The binder covered a largely helical surface of a Toprim domain-containing protein from Acidobacteriota, where leucine and valine side chains lay among arginines and other polar residues near the C-terminus. All structures and binding effects described here came from computation, not experiment.

Target sequence: MKEKDGCGPGAPLHHVDPSSRSAGTVLVTEGALKAATAQRLLPDRYVVGNSGVATSHREIIETARGKALEIAFDNDSFTNPHVARALAALLRSRSADQRSFAYDHAVTILSWDRSVKGLDEALLSSRKLSSLTVAEWLNDLTTECREQVNRQLSPL

Starting binder sequence: SRRRRRRRRKREALRELRRLIDEKGISRDEASKFRVQLRANFIFYNDDDELDEAVDELFEEVRRR

The two are predicted to dock like this:
Amino acid sequence: MKEKDGCGPGAPLHHVDPSSRSAGTVLVTEGALKAATAQRLLPDRYVVGNSGVATSHREIIETARGKALEIAFDNDSFTNPHVARALAALLRSRSADQRSFAYDHAVTILSWDRSVKGLDEALLSSRKLSSLTVAEWLNDLTTECREQVNRQLSPL
Amino acid sequence: SRRRRRRRRKREALRELRRLIDEKGISRDEASKFRVQLRANFIFYNDDDELDEAVDELFEEVRRR
């Protein structure tokens, strides 16, 4: 297993275990260490890590093309407007890709106990993971996050 | 084109939603929720029939408020 530190802008998307590339689901989380933990504890996914929530969106889209996409950024995507905006942008790009390449696979946001920030901590402490639809995620946003997401979705 | 027609449909739907929000005196927070869901419908429903159903369902909810 290769571990790459995705420090700094422009780091390539971290692919944790290339031998899992045949999995039908791509799971993205922020940070190579979180991704490494997630790949170990969820061996049926192909896990990737971006270096920041707004980075490597093109590579995430390309990697997940024709597959289900699970997004597990830190649990503050409901309350942190920068994270929520980045997630909306990724979801929009995925939707455009699904149209362009004519596939229709699930896109979900993973959620867990809000007292636990990262996916790695949630998995290590055996927290239940829930899969939210985009509509469910949108419904749970704070007012500030909803404003930012609305701006992100305004352009056609 | 289909893309241009969807964009026009989206603008018309948002204008109608704004009119209903004003007419019914829907709170700013609830109005924000309806707007983001309406925009999301036009982005995330690729099939026109599914889009129409989702938009109709949203407007039914607005009218019930």

The 65-residue binder had three helices and engaged the target mainly through helix 2. Below, residues numbered 88 or higher belong to the target, and all others to the binder. Each mutant was compared with the parent sequence, the best design at that point.

K10→R/Q37→L/F44→N was predicted to impair binding. No reliable binding mode was found. In helix 2, Q37 had hydrogen-bonded to the A135 backbone and rested on L138, while F44 had lain against L91, S95 and V134. A small, polar asparagine seemed ill suited to that mostly nonpolar patch, although the three substitutions could not be separated.

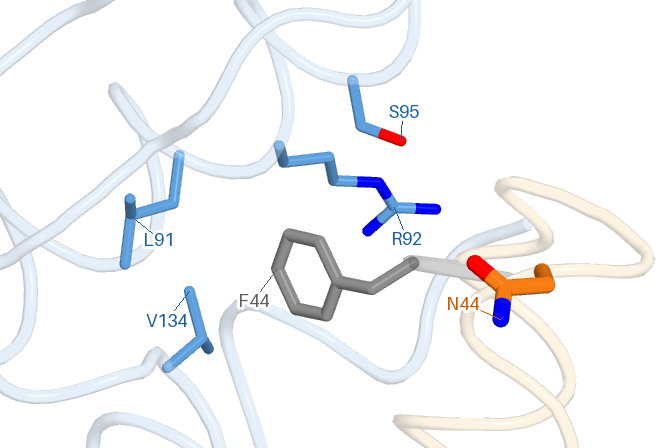
F44→N, superposed on the parent pose beside target L91, R92, S95 and V134, with the old side chain gray, the new one orange and target residues blue. Here and below, any dashes link polar atoms that lie close in one sampled model; the discussion ignores those that don't recur across predictions.

Relative to the parent sequence, K10→S/K33→R did essentially nothing to predicted binding. Position 10, in helix 1, exchanged a glancing contact with P155 for one with L156. R33 lay against R146, as the lysine had, and kept the positive charge. The mutant was not retained.

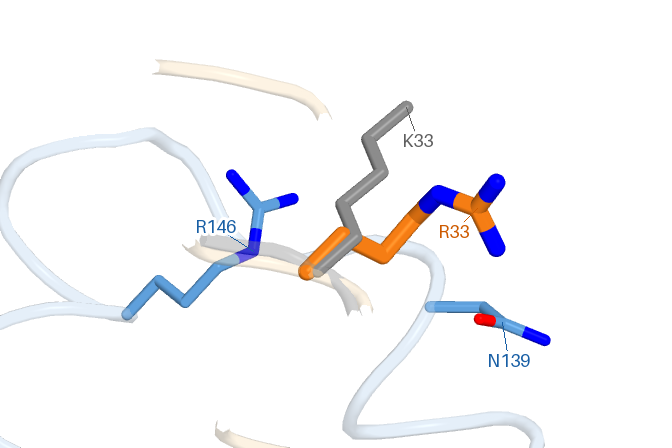
K33→R with target N139 and R146.

The computed outcome of R7→M/K33→M/Q37→E was a loss of binding. The complex could not be modelled with confidence. R7 had made no persistent contact, and methionine removed the positive charge near R146, so one possible cost was placing a carboxylate where Q37 had met the A135 backbone and the nonpolar L138.

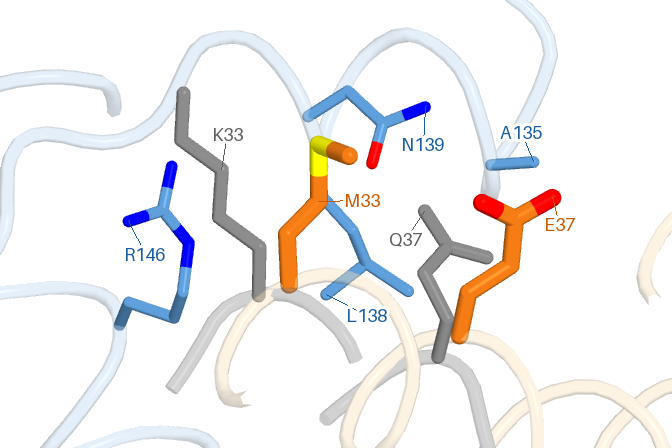
Q37→E and K33→M with target A135, L138, N139 and R146.

Computationally, the binder carrying V36→R/R39→M/F44→V/N46→H bound less favorably than the parent sequence. Its placement was uncertain. Arginine brought a positive charge to where V36 had touched R146 and N150, methionine could not reproduce the hydrogen bonds from R39 to N150 and S154, and valine offered less surface than F44. Any of these might have contributed.

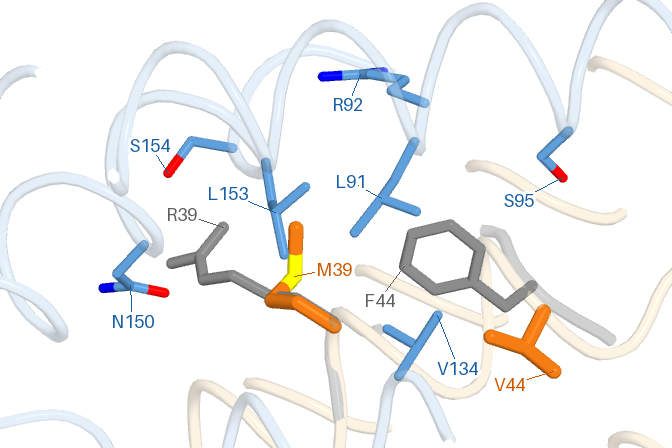
F44→V and R39→M, superposed on the parent pose, with target L91, V134, N150 and S154.

In mutant Q37→E/R39→Q/N46→M, predicted binding was diminished. No dependable complex emerged. Glutamate again replaced Q37, and glutamine, though able to donate hydrogen bonds, may have been too short to stand in for R39 at N150 and S154. N46, in the loop after helix 2, had only grazed R99.

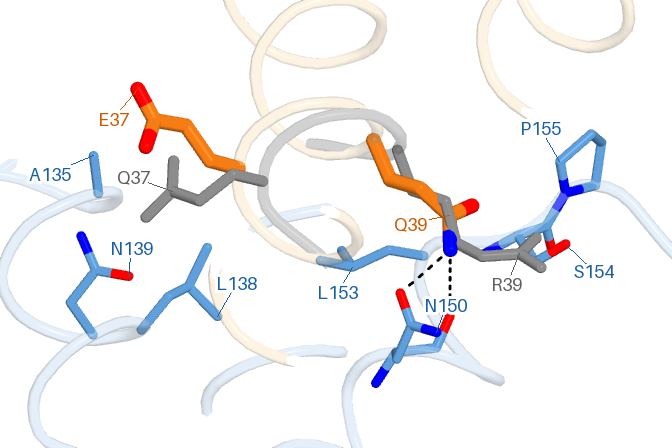
R39→Q and Q37→E with target A135, L138, N150 and S154.

With K33→D/I43→T/F44→V, the binder was expected to be a looser partner. The model did not settle on an arrangement. I43 had sat against R92 and L153, its backbone hydrogen-bonded to S95 and R99. Making it more polar while shrinking F44 plausibly eroded the hydrophobic contact, outweighing any attraction between D33 and R146.

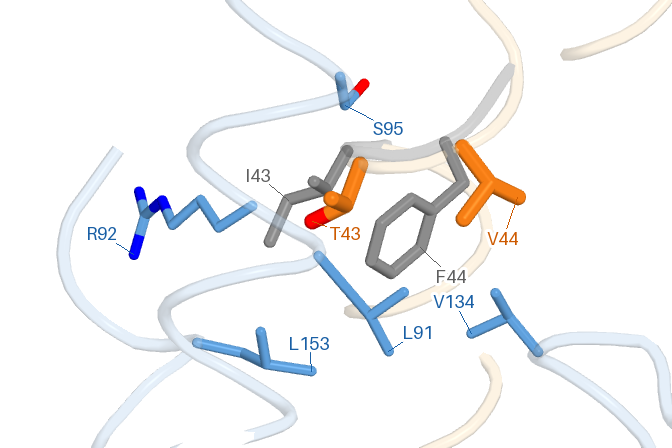
F44→V and I43→T, superposed on the parent pose, with target L91, R92, V134 and L153.

K10→W/N46→F was predicted to weaken binding. The mutant could not be positioned reliably. Both substitutions put large aromatic groups at the rim, where the original residues had merely brushed P155 and R99, and such light contacts did not explain the loss.

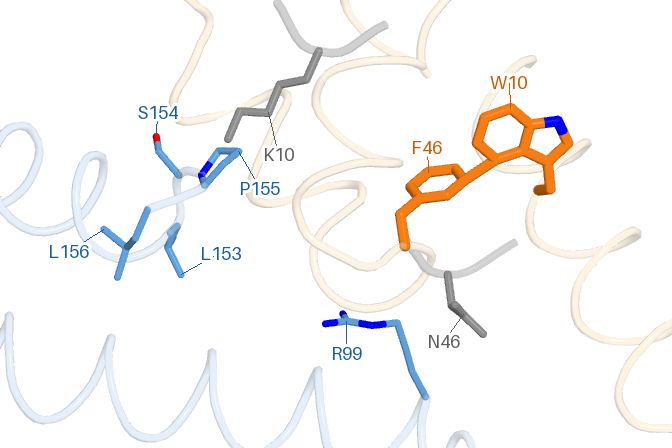
N46→F and K10→W with target R99, P155 and L156.

The predicted effect of R7→K/K10→L/F44→K/N46→L was to reduce binding. No convincing complex was obtained. Positions 7, 10 and 46 had contributed little contact, leaving F44→K as the likeliest cause: burying a charge against L91 and V134, near R92, would be costly.

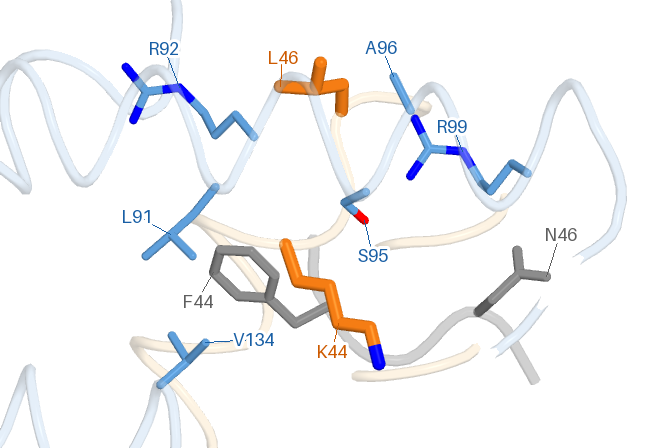
F44→K and N46→L with target L91, R92, R99 and V134.

The modelled outcome of D29→V/S32→N/K33→T was weaker binding. The binding mode became unclear. Early in helix 2, D29 had formed a hydrogen bond to T143 and a salt bridge with R146, neither of which a valine side chain could supply. S32 and K33 had also bordered R146, so the mutant altered three of that arginine's neighbors at once.

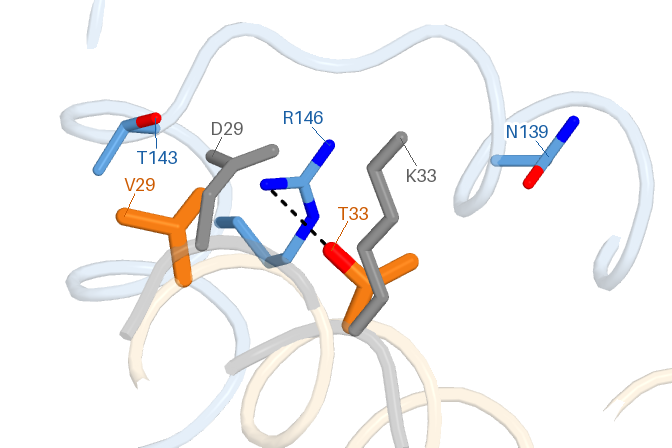
K33→T and D29→V with target N139, T143 and R146.

Computationally, the binder carrying I43→V/E50→K bound more favorably than the parent sequence. Valine, one carbon smaller but still β-branched, kept the contacts with R92 and L153 and the backbone hydrogen bonds to S95 and R99. In helix 3, where E50 had lacked a stable partner, K50 formed a salt bridge with D104. This charge pairing was a plausible source of the gain, though it was not isolated. The mutant became the parent sequence.

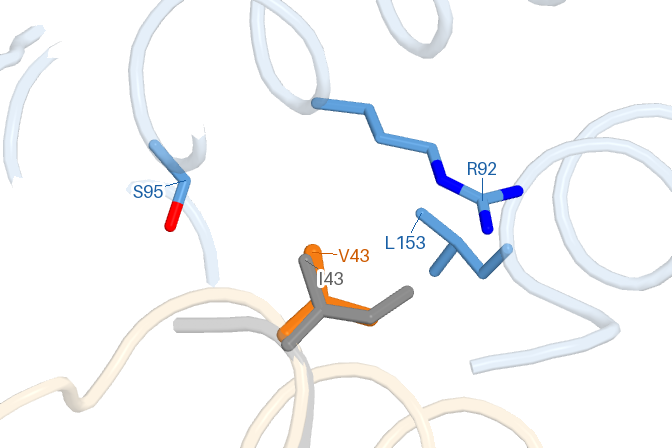
I43→V with target R92, S95 and L153.

In mutant V43→L/K50→E, predicted binding was greatly diminished. No trustworthy complex remained. Restoring glutamate removed the lysine that had paired with D104. The starting binder had nevertheless docked with E50 and differed from this mutant only at position 43, suggesting that leucine's shape fitted poorly against R92 and L153.

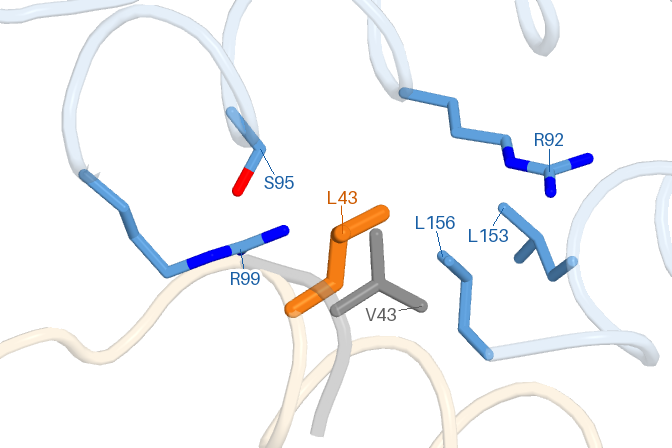
V43→L with target R92, S95, R99 and L153.

With N41→A/N46→P/F59→L, the target was expected to find a much looser partner. The docking was unresolved. Only N46 had a lasting target contact, against R99, so the interface offered little explanation. N41 in helix 2 or F59 in helix 3 may have supported the binder's own fold.

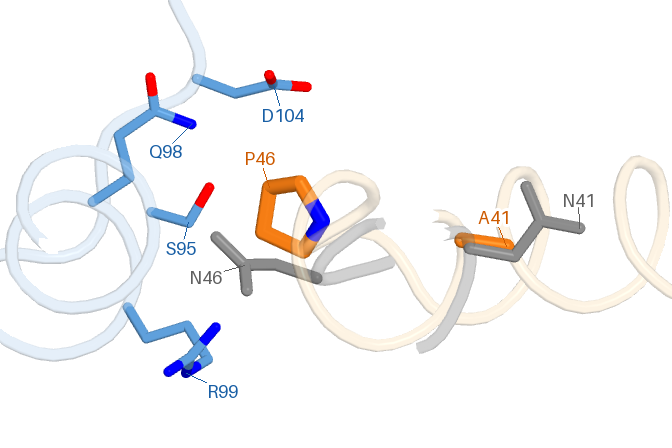
N46→P and N41→A with target S95, Q98, R99 and D104.

V36→I/R39→Q/F44→H was predicted to impair binding severely. The model gave no firm placement. Isoleucine was a modest enlargement of V36, but the hydrogen-bonding R39 was again shortened, and histidine put a polar ring where F44 now touched L91, S95, V134 and L153. Retaining aromaticity was apparently not enough in this combination.

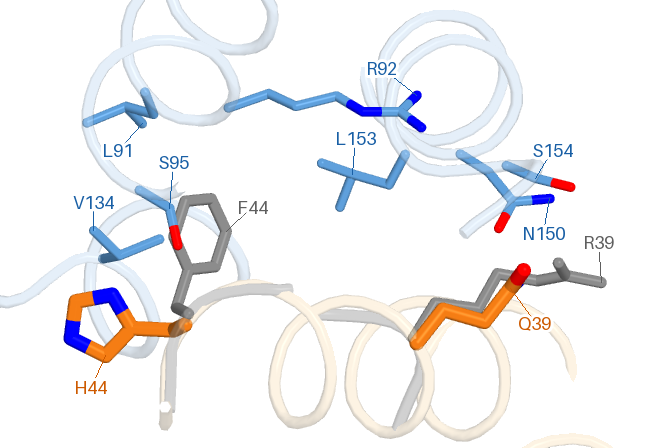
F44→H and R39→Q, superposed on the parent pose, with target L91, V134, N150 and S154.

Relative to the parent sequence, R39→K/N46→P reduced predicted binding. Here the complex remained defined: K39 kept the hydrogen bonds to N150 and S154 and lay against N150 and L153, while P46 still touched R99. The contacts did not account for the decline, although lysine's single amino group may have been a poorer donor than arginine's guanidinium.

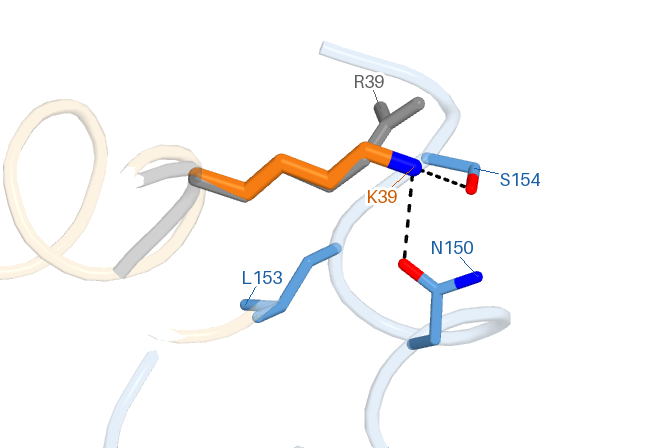
R39→K with target N150, L153 and S154.

The computed outcome of K33→E/N46→H was a large loss of binding. The complex was no longer well defined. Glutamate might have been expected to suit R146 better than lysine, but it also added negative charge one turn from D29. Alternatively, histidine may have fitted poorly where N46 had met R99.

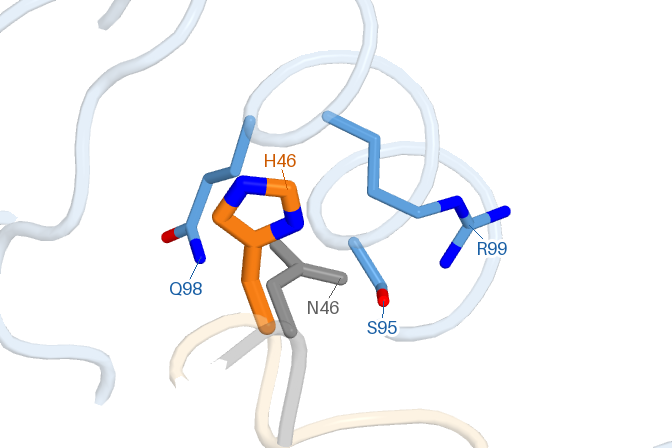
N46→H with target S95, Q98 and R99.

Computationally, the binder carrying Y45→S/N46→P/D47→S/D49→A compared favorably with the parent sequence. The loop engaged the target differently: the S45 backbone hydrogen-bonded to R99, P46 rested on Q98, and S47 skimmed R99. Y45 and D47 had made no lasting contact, nor did position 49 before or after. Elsewhere, K10 gained a hydrogen bond to the L156 backbone and R39 touched L153, while R6 approached the like-charged R99, and V43 and F44 each lost a contact with S95. Since proline had also appeared in two mutants predicted to be weaker, any benefit from it presumably depended on context. All four substitutions were carried forward.

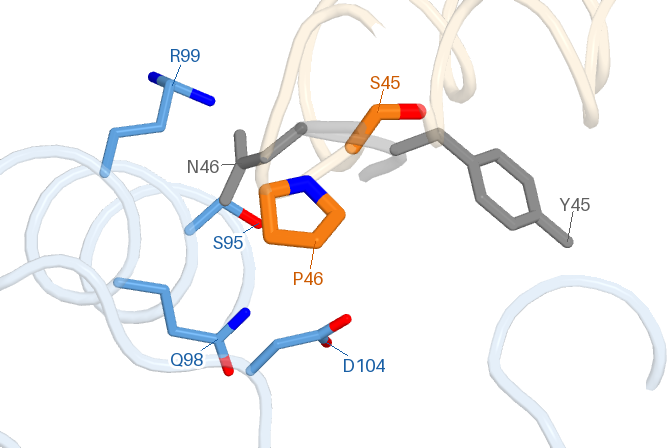
N46→P and Y45→S with target S95, Q98, R99 and D104.

In mutant R35→T/V43→N/F44→V, predicted binding was sharply diminished. No credible arrangement was found. R35 had been marginal to N150, but V43 had contacted R92, L153 and L156, and F44 had reached A88, L91, R92, V134 and L153. Making one polar and the other smaller probably dismantled this hydrophobic cluster.

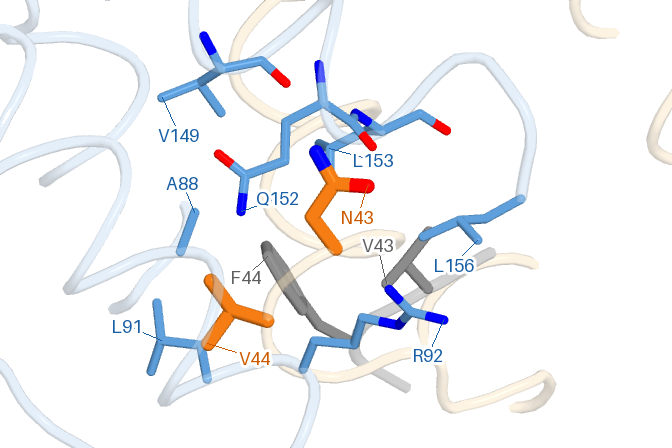
F44→V and V43→N, superposed on the parent pose, with target A88, L91, R92, L153 and L156.

With R7→L/E16→R/V36→F, the binder was expected to be a tighter partner. Whereas V36 had touched only R146 and N150, F36 also reached L138, V149 and L153, and F44 gained contact with L138. Neither helix 1 substitution engaged the target persistently, so the ring's wider nonpolar coverage was the most plausible explanation. R6 came to rest on R99, while the D29–R146 salt bridge, the K33–R146 packing and the K10–L156 hydrogen bond were lost. This mutant became the parent sequence.

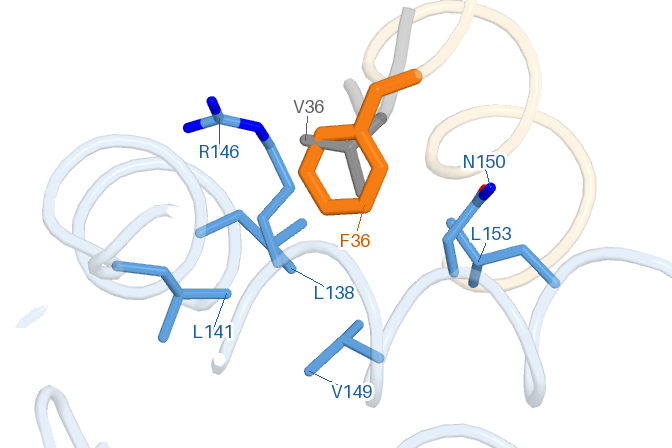
V36→F with target L138, L141, R146, V149, N150 and L153.

K10→Y/L20→A/Q37→L was predicted to improve binding. Y10 lay against L156, where lysine had only skirted L153, S154 and P155, and L37 met L138, where glutamine had by then just grazed N139. Position 20 stayed out of contact. K33 gained hydrogen bonds to the side chain and backbone of N139, and P46 lost a contact with D104. The two new contacts with target leucines may have driven the gain. Q37→L had earlier appeared in a mutant predicted to be weaker, but alongside F44→N. All three substitutions were kept.

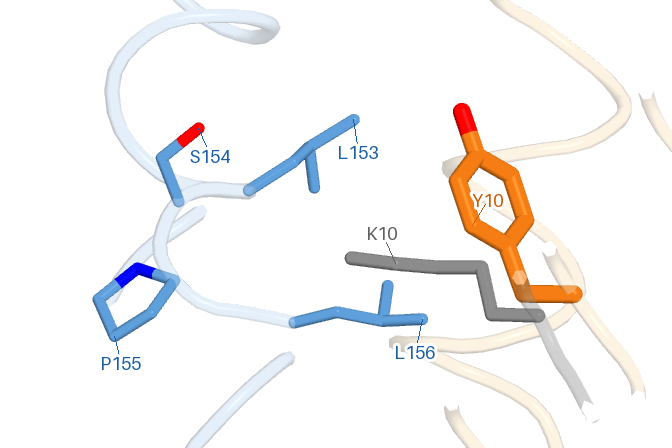
K10→Y with target L153, S154, P155 and L156.

This mutant was the best design overall, with a confidently modelled interface and far better predicted binding than the starting binder.

Final binder sequence: SRRRRRLRRYREALRRLRRAIDEKGISRDEASKFRFLLRANFVFSPSDAKLDEAVDELFEEVRRR

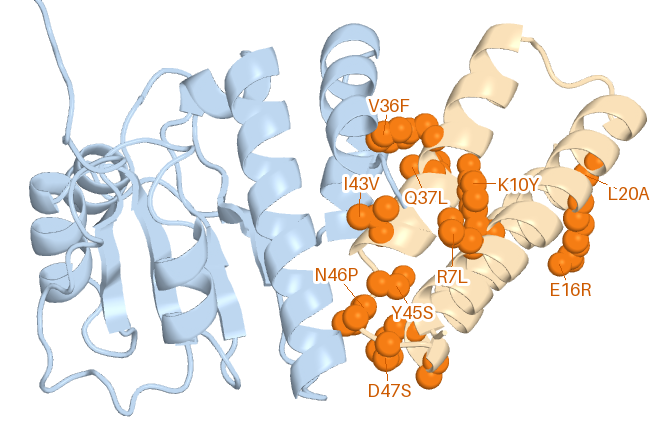
The final complex, with the target pale blue, the binder pale orange and side chains differing from the start shown as orange spheres.

Taken together, the predictions favored a hydrophobic face on helix 2: phenylalanine at 44 against A88, L91, V134 and L138, phenylalanine at 36 against L138, L141, V149 and L153, leucine at 37 on L138, and a nonpolar β-branched residue at 43 against R92 and L153. Around this core, they favored arginine at 39 for hydrogen bonds to S154 and the L153 backbone, lysine at 33 beside N139, and lysine at 50 near D104. A serine–proline loop at 45–46 met R99 and Q98, while L7, Y10 and F42 covered L156. The predictions disfavored mutants that replaced F44 or R39, put leucine or a polar residue at 43, or placed an acidic residue at 33 or 37. Because substitutions were always made in groups, these preferences remained inferences from combinations.